Researcher: The target is a bacterial HicB family protein, with this sequence: MKSMDKLLEYKGYYGTVEFSLEDQVLYGKVIGINGLLSYEGETIKELEADFRDVIDEYLADCKANGVMPQKSYKGSFNVRIEPKLHHDLVMLAEQKGESLNQLVGEALKEYTYA

The starting minibinder is: SERAAVVKDPDGTRFRVSSDRSVEYLPEPGEPPEPLKAEPVDPSNPDKIQAEFDGKTYVFEFRPKGFVLIVDGQVISNAKLRKVQ

Here is the predicted structure of the unmutated complex.
């Protein structure tokens, strides 16, 4: 059995799962969007239902207001690169004292916002 | 027992929306919140209030457990209120 990340997923939206001792409720929010789409439930099933409901409401509200809904991006994706480039990135990350993930993230940020 | 949520518009302007339906502008961290004057969009519907701030129209539509924030006609947030820490 494989352990998986614990993000909820619905219609291309991803959301967190958290617990509030003070409110005695499970709760969360959609990630990777501007604004706040939050949801809650007293059980996992209620939480998942509210997650789906808030997304359906968001999409319906966007449609009613004539606007394109935002997409939710969780920040991970797969790419294929040349083996030599992969090797060189690993060597460079080690030289800089960084993980490969850190180095690639810095490089992508520099390219995107330069 | 007071419940609230902090929301941002796309420009990073922050507001605190509370269970008593008050709305406050949140300036820089450490500065006191500023009450925002909000009035019903339509007097017959008290659940939908509107405020003007910095040249934008903010609409807060209250729902049983939270609210929807609309900025200049765009849906920005659908948030649940939480106990204030």
């Amino acid at each position: 059995m494989k352990s998986m990340d614990k993000l909820l997923e619905y219609k291309g939206y991803y959301g967190t799962v958290e617990f509030s001792l003070e409110d005695q409720v499970l709760y969360g929010k959609v990630i990777g969007i501007n604004g706040l789409l939050s949801y809650e439930g007293e059980t996992i099933k209620e939480l998942e239902a509210d997650f789906r409901d808030v997304i359906d409401e968001y999409l319906a509200d966007c449609k009613a207001n004539g606007v394109m809904p935002q997409k939710s991006y969780k920040g991970s994706f797969n790419v294929r690169i040349e083996p030599k480039l992969h090797h060189d990135l690993v060597m460079l990350a080690e030289q800089k004292g960084e993980s490969l993930n850190q180095l690639v993230g810095e490089a992508l940020k520099e390219y995107t916002y330069a | 027992s007071e419940r609230a949520a902090v929301v941002k518009d796309p420009d990073g302007t922050r507001f605190r929306v509370s269970s008593d339906r008050s709305v406050e502008y949140l300036p820089e961290p450490g500065e006191p919140p500023e009450p925002l004057k909000a009035e019903p969009v339509d007097p017959s519907n008290p659940d939908k209030i509107q405020a003007e701030f910095d040249g934008k129209t903010y609409v807060f539509e209250f729902r049983p457990k939270g609210f929807v924030l609309i900025v200049d006609g765009q849906v920005i947030s659908n948030a649940k209120l939480r106990k204030v820490q």

Modeller: Every structure and binding outcome here is computed, not measured.

Researcher: Does Asn78Gln, in the binder's seventh strand, hurt binding?

Modeller: Yes, it is predicted to hurt. Glutamine keeps the amide but extends it by one carbon. Neither design settles into a reliable pose on the target, so contacts cannot explain the drop. The starting design remains the running best.

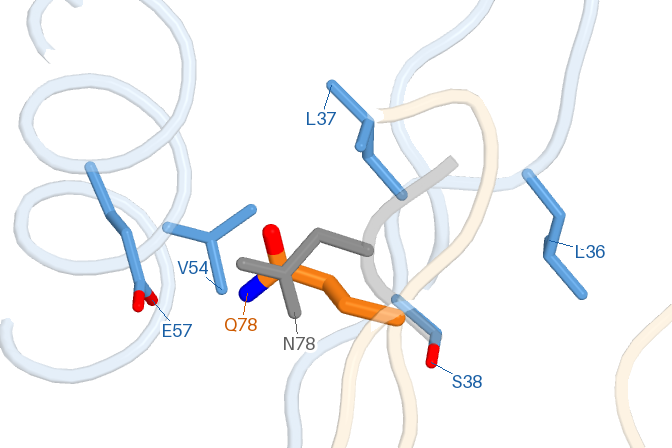
Asn78Gln is shown with the old side chain in gray, the new one in orange, and target residues Leu36, Leu37, Ser38, Val54 and Glu57 in blue. Throughout, dashed lines are the polar contacts of just the one model drawn; a bond that most other predictions lack is treated as absent in the text.

Researcher: Does the binder bind better with Val68Ala, in strand six?

Modeller: No, predicted binding is about the same. The side chain shrinks to a methyl group, the binder's placement stays uncertain, and valine is retained.

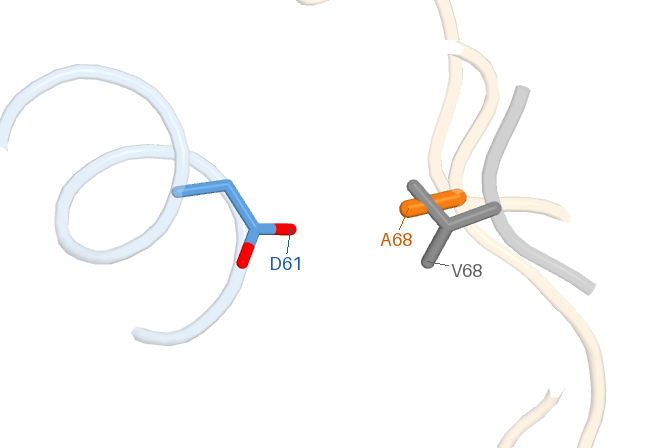
Val68Ala is shown with target Asp61.

Researcher: If the binder's loop mutation Arg82Pro were made, would binding suffer?

Modeller: No, it is expected to hold steady. Proline removes a positive charge and restricts the backbone, but there is still no dependable pose to interpret. Arginine stays.

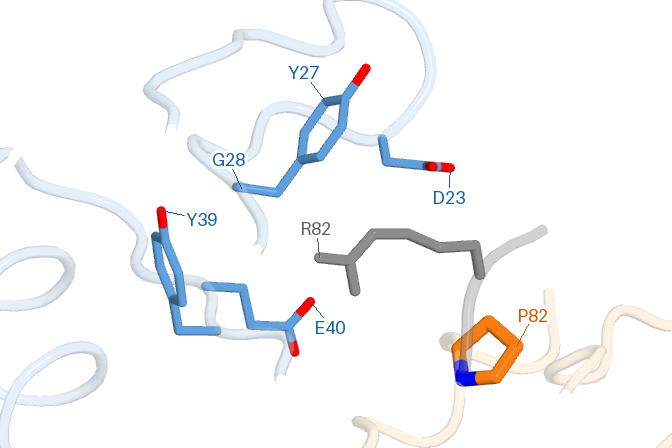
Arg82Pro is shown with target Asp23, Tyr27, Gly28, Tyr39 and Glu40.

Researcher: Can the Val75Phe mutant, altered in strand seven, out-bind the running best?

Modeller: No, the prediction is a tie. An aromatic ring in place of the small branched side chain leaves the docking unresolved, and the mutation is not kept.

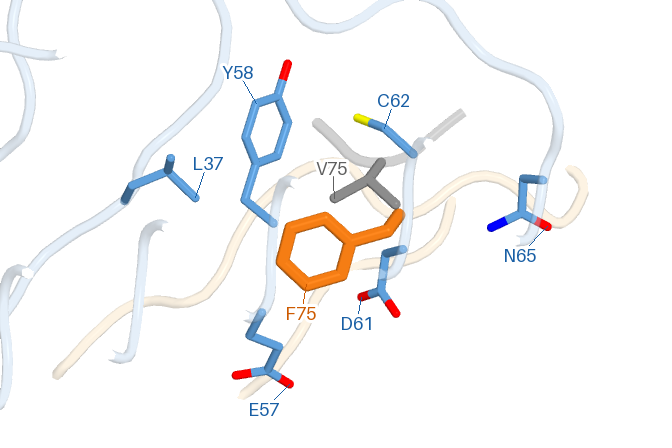
Val75Phe is shown with target residues including Leu37, Glu57, Tyr58 and Asp61.

Researcher: Does Lys80Glu, in the same strand, leave the target more firmly bound?

Modeller: No, less firmly, by the prediction. Turning a positive charge negative may be unfavorable against a target with many acidic residues, though that is only an inference, since neither design has a trustworthy pose. Lysine stays.

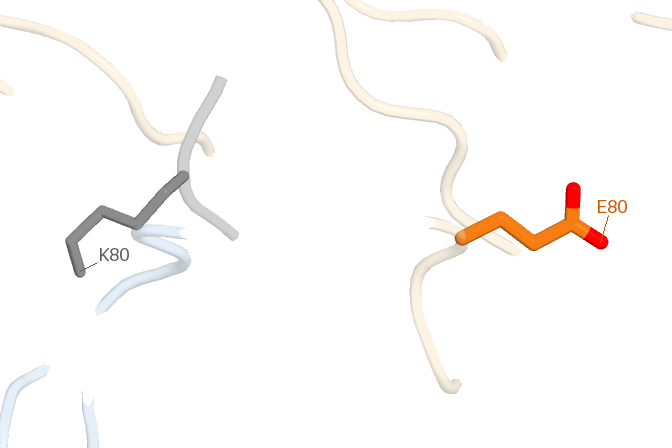
Lys80Glu is shown with the old binder laid onto the new pose and no target residue close enough to draw.

Researcher: True or false: relative to the running best, Asn78Tyr would favor binding.

Modeller: False; it is predicted to disfavor binding. A bulky phenol replaces the small amide in strand seven. With both placements uncertain, no particular contact can be blamed, and the starting design stands.

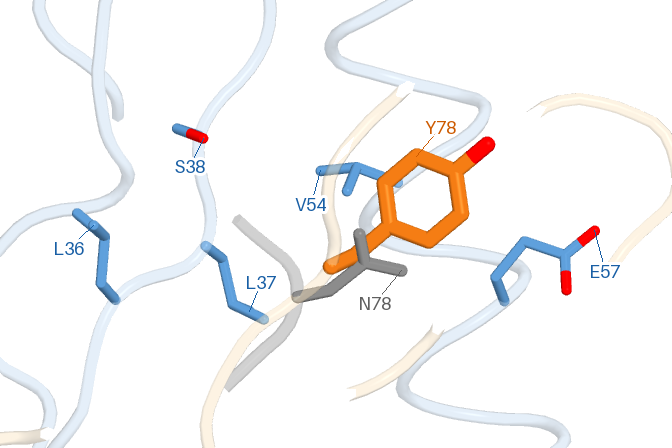
Asn78Tyr is shown with target Leu36, Leu37, Ser38, Val54 and Glu57.

Researcher: Does Val75Tyr, in strand seven, hurt binding?

Modeller: No, it is predicted to help, and this mutant becomes the running best. The binder now has a defined pose, with its Tyr75 resting against target Leu37, Glu57, Tyr58 and Asp61 and hydrogen bonding to Glu57. Phenylalanine offers the same ring without a gain, which suggests that the hydroxyl, a good partner for a carboxylate, makes the difference.

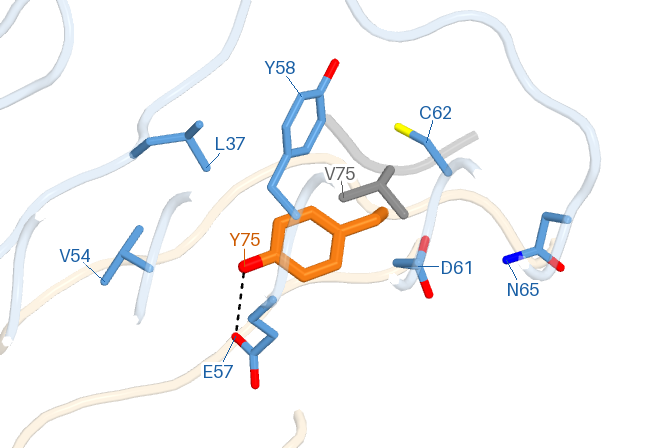
Val75Tyr is shown with target residues including Leu37, Glu57, Tyr58 and Asp61.

Researcher: Does this binder bind better with Asn78Leu?

Modeller: No, predicted binding is far worse. In the running best, Asn78 pairs its backbone with those of target Leu36 and Ser38, as neighboring strands do in a sheet. It also lies against target Leu37 and Val54 and hydrogen bonds to Glu57. With leucine, the pose becomes unreliable. Leucine is similar in size, but its side chain cannot hydrogen bond, so the amide probably helps hold the strand in place. Asparagine stays.

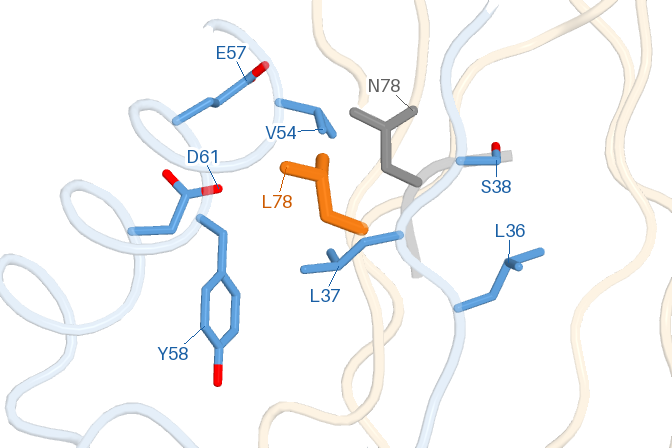
Asn78Leu is shown with target residues including Leu36, Ser38, Val54 and Glu57.

Researcher: If Glu31Val were made in a binder loop, would binding suffer?

Modeller: No, computed binding holds steady. Neither residue makes lasting contact with the target. Elsewhere, binder Lys83 comes to touch target Asp23 without evident benefit, and the mutation is left out.

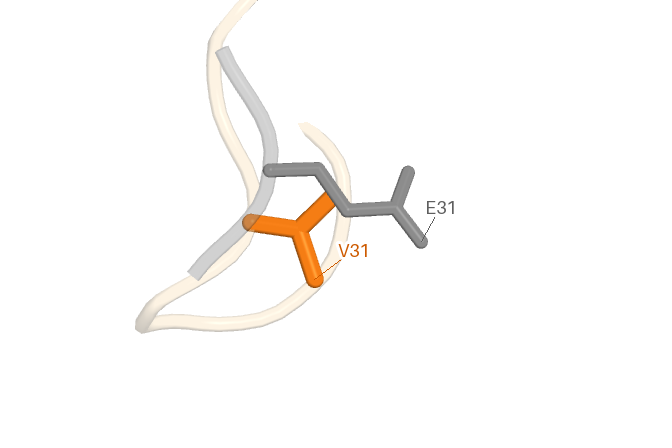
Glu31Val is shown with no target residue near enough to draw.

Researcher: Can the Ser77Leu mutant, altered in strand seven, out-bind the running best?

Modeller: No, it is predicted to fall short. Binder Ser77 sits against target Leu36 and hydrogen bonds to its backbone, whereas the mutant cannot be placed with confidence. The missing hydroxyl, the added bulk or both could be responsible. Serine stays.

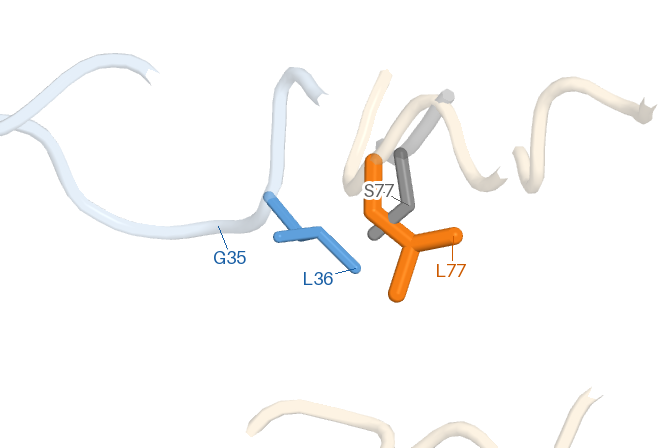
Ser77Leu is shown with target Gly35 and Leu36.

Researcher: I'm curious whether Lys8Pro, in the binder's first strand, leaves the target more firmly bound.

Modeller: Yes, more firmly in the prediction, and it joins Val75Tyr in the running best. Lysine has no consistent target contact, while proline nestles against target Gly35. Its compact ring may suit the backbone that glycine leaves exposed. Binder Lys83 also gains contact with target Asp23, and binder Asn78 loses its packing against target Leu37. The Lys83 contact appears with Glu31Val too, so it is unlikely to explain the gain alone.

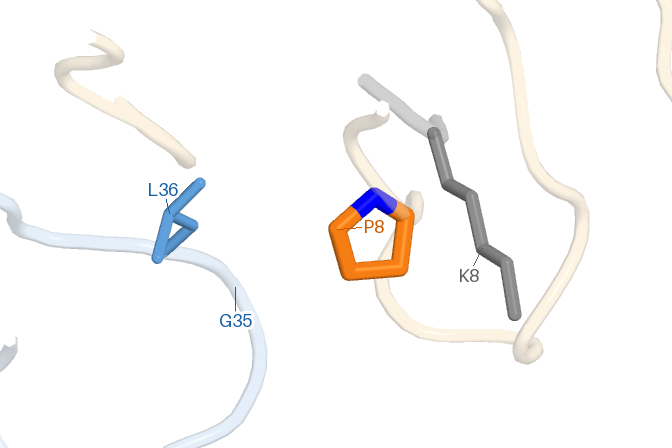
Lys8Pro is shown with target Gly35 and Leu36.

Researcher: True or false: Arg3Phe, in the loop at the binder's N terminus, would favor binding.

Modeller: False; it is predicted to disfavor binding strongly. Binder Arg3 forms a salt bridge with target Asp23. Phenylalanine has no charge to offer, and the mutant lacks a dependable pose, suggesting that the charge pair helps orient the binder. Arginine stays.

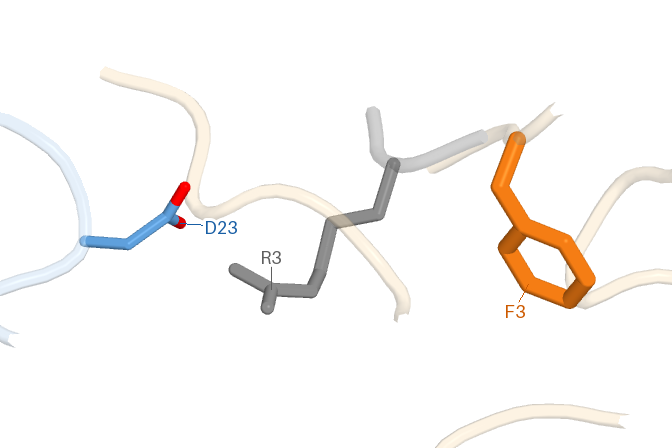
Arg3Phe is shown with target Asp23, with the mutant laid onto the earlier design's pose.

Researcher: Does Ile76Lys, in strand seven, hurt binding?

Modeller: Yes, it hurts predicted binding, so isoleucine stays. Binder Ile76 only grazes target Asn34, Gly35, Leu36 and Leu37. Lysine brushes the same stretch apart from Leu37, against which binder Asn78 packs again. These small contact changes do not explain the loss.

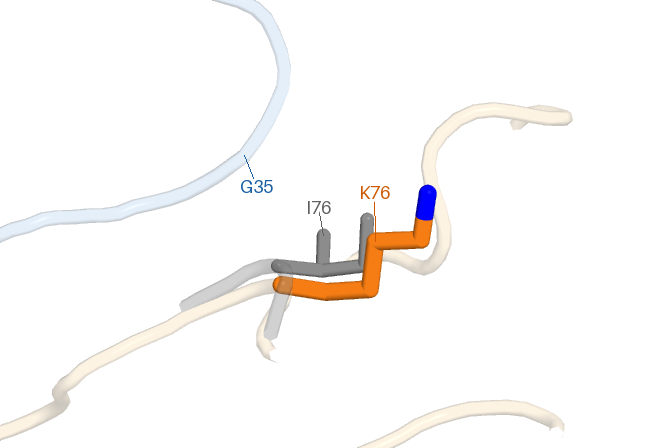
Ile76Lys is shown with target Gly35.

Researcher: Does the binder bind better with Phe67Arg, in strand six?

Modeller: Yes, predicted binding is better, and the running best now carries Lys8Pro+Phe67Arg+Val75Tyr. Phenylalanine makes no persistent contact. Arginine reaches the target's acidic helix, forming salt bridges with Asp50 and Glu57, hydrogen bonding to the Asp50 backbone and lying against Val54. A long side chain with a positive tip plausibly suits this nonpolar spot flanked by carboxylates.

The pose also shifts, so the gain may be spread across the interface. Binder Arg3 trades target Asp23 for Glu40, binder Pro8 meets target Leu36, and binder Arg63 gains a salt bridge to target Asp61. Binder Lys65 loses its bridge to target Glu40, and binder Tyr75 leaves target Leu37.

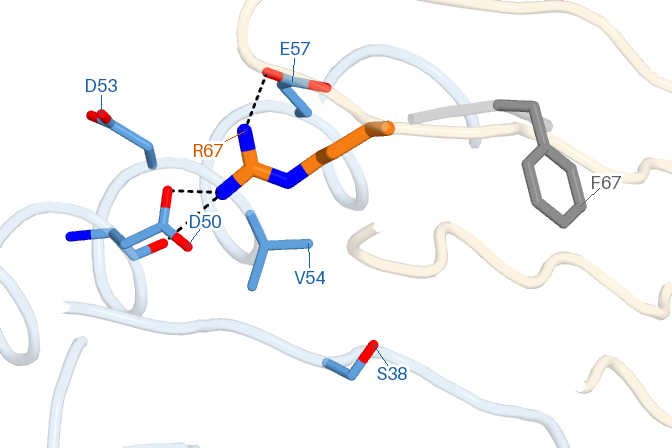
Phe67Arg is shown with target Ser38, Asp50, Asp53, Val54 and Glu57, with the old binder laid onto the new pose.

Researcher: If Asn78Leu were made in this running best, would binding suffer?

Modeller: Yes, predicted binding suffers badly, and asparagine stays. Binder Asn78 pairs with the backbones of target Leu36 and Ser38, touches Val54 and hydrogen bonds to Glu57. Leucine keeps no stable contact, and the binder moves. Its Arg63, Lys65 and Arg67 pick up interactions with the target helix, but its Arg3 and Arg63 lose their bridges to target Glu40 and Glu57, respectively, and its Pro8 leaves target Leu36. The new helix contacts apparently cannot make up for these losses.

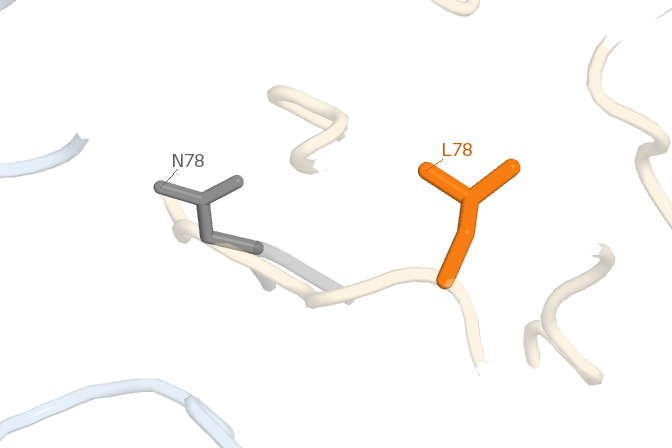
Asn78Leu is shown with the old binder laid onto the new pose and no target residue within drawing range.

Researcher: Can the Ile76Trp mutant out-bind the running best?

Modeller: No, it is predicted to fall far short. In the current pose, binder Ile76 fits against target Tyr58, Asp61, Cys62 and Val67. Tryptophan keeps Tyr58 and Asp61 and adds a backbone hydrogen bond with target Leu36, but loses Cys62 and Val67.

Binder Asn78 gains contacts with target Leu37 and Ser38. Meanwhile, binder Arg3 loses its bridge to target Glu40, binder Arg67 its bond to the target Asp50 backbone, and binder Leu69 its contact with target Asp61. The large ring may fit this patch poorly and disturb the wider interface. Isoleucine stays.

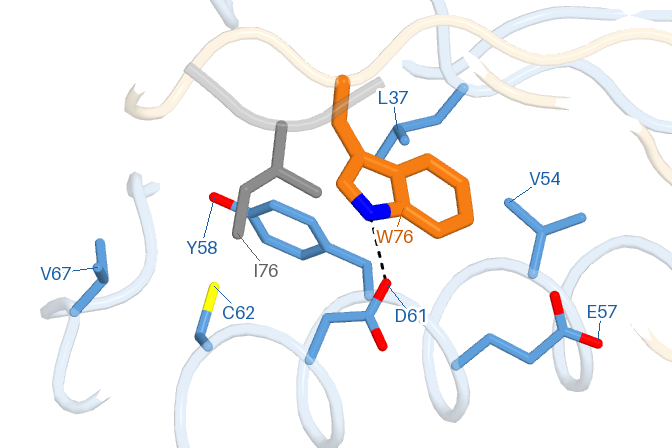
Ile76Trp is shown with target residues including Tyr58, Asp61, Cys62 and Val67.

Researcher: Does Ser77Thr leave the target more firmly bound than the running best does?

Modeller: No, about as firmly, according to the prediction. Like serine, threonine touches target Leu36 and hydrogen bonds to its backbone. Binder Val71 also gains contact with target Asn65, to no clear advantage. Taken with Ser77Leu, this suggests that a small hydroxyl-bearing side chain suits the position. The running best keeps serine.

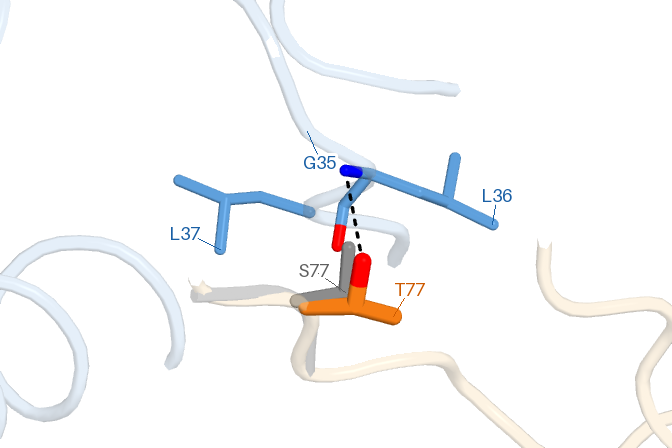
Ser77Thr is shown with target Gly35, Leu36 and Leu37.

Researcher: Which design is best overall?

Modeller: Lys8Pro+Phe67Arg+Val75Tyr is predicted to bind far better than the starting design, with a confidently modelled interface. Its sequence is: SERAAVVPDPDGTRFRVSSDRSVEYLPEPGEPPEPLKAEPVDPSNPDKIQAEFDGKTYVFEFRPKGRVLIVDGQYISNAKLRKVQ

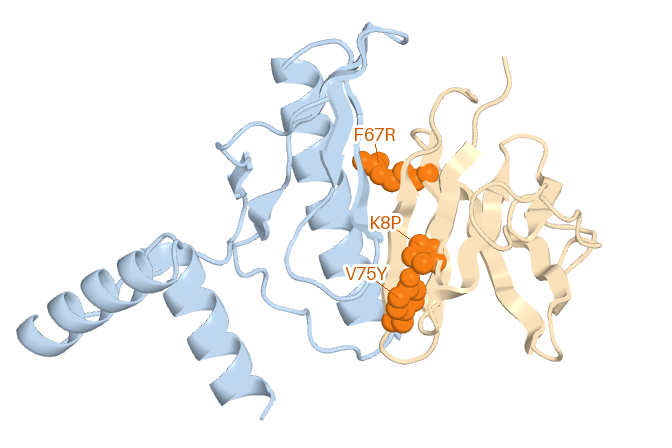
The whole final complex is shown with the target in pale blue, the binder in pale orange, and the side chains of Lys8Pro+Phe67Arg+Val75Tyr as orange spheres.

Researcher: What does this target want from a binder?

Modeller: The predictions favor a binder strand that pairs with the target backbone at Leu36 and Ser38. Binder Asn78 makes that pairing while its short amide reaches target Glu57. Beside it, binder position 77 suits serine or threonine, and position 76 suits isoleucine, fitted against target Tyr58, Asp61, Cys62 and Val67.

Tyrosine is favored at binder position 75, although in the final pose it lies against target Asn34 and Gly35, without its earlier hydrogen bond to Glu57. Proline is favored at binder position 8, against target Leu36.

Around this core, the predictions favor positive side chains facing the target's carboxylates. Binder Arg67 bridges to target Asp50 and Glu57, binder Arg3 to target Glu40, and binder Lys80 to target Asp50. Binder Arg63, Lys65 and Arg82 add further salt bridges, though no mutant establishes their individual value.

The changes to avoid, by these predictions, are removing the binder's positive charge at 3 or reversing it at 80, placing lysine or tryptophan at 76 or leucine at 77, and replacing Asn78 with a longer, aromatic or purely hydrophobic side chain.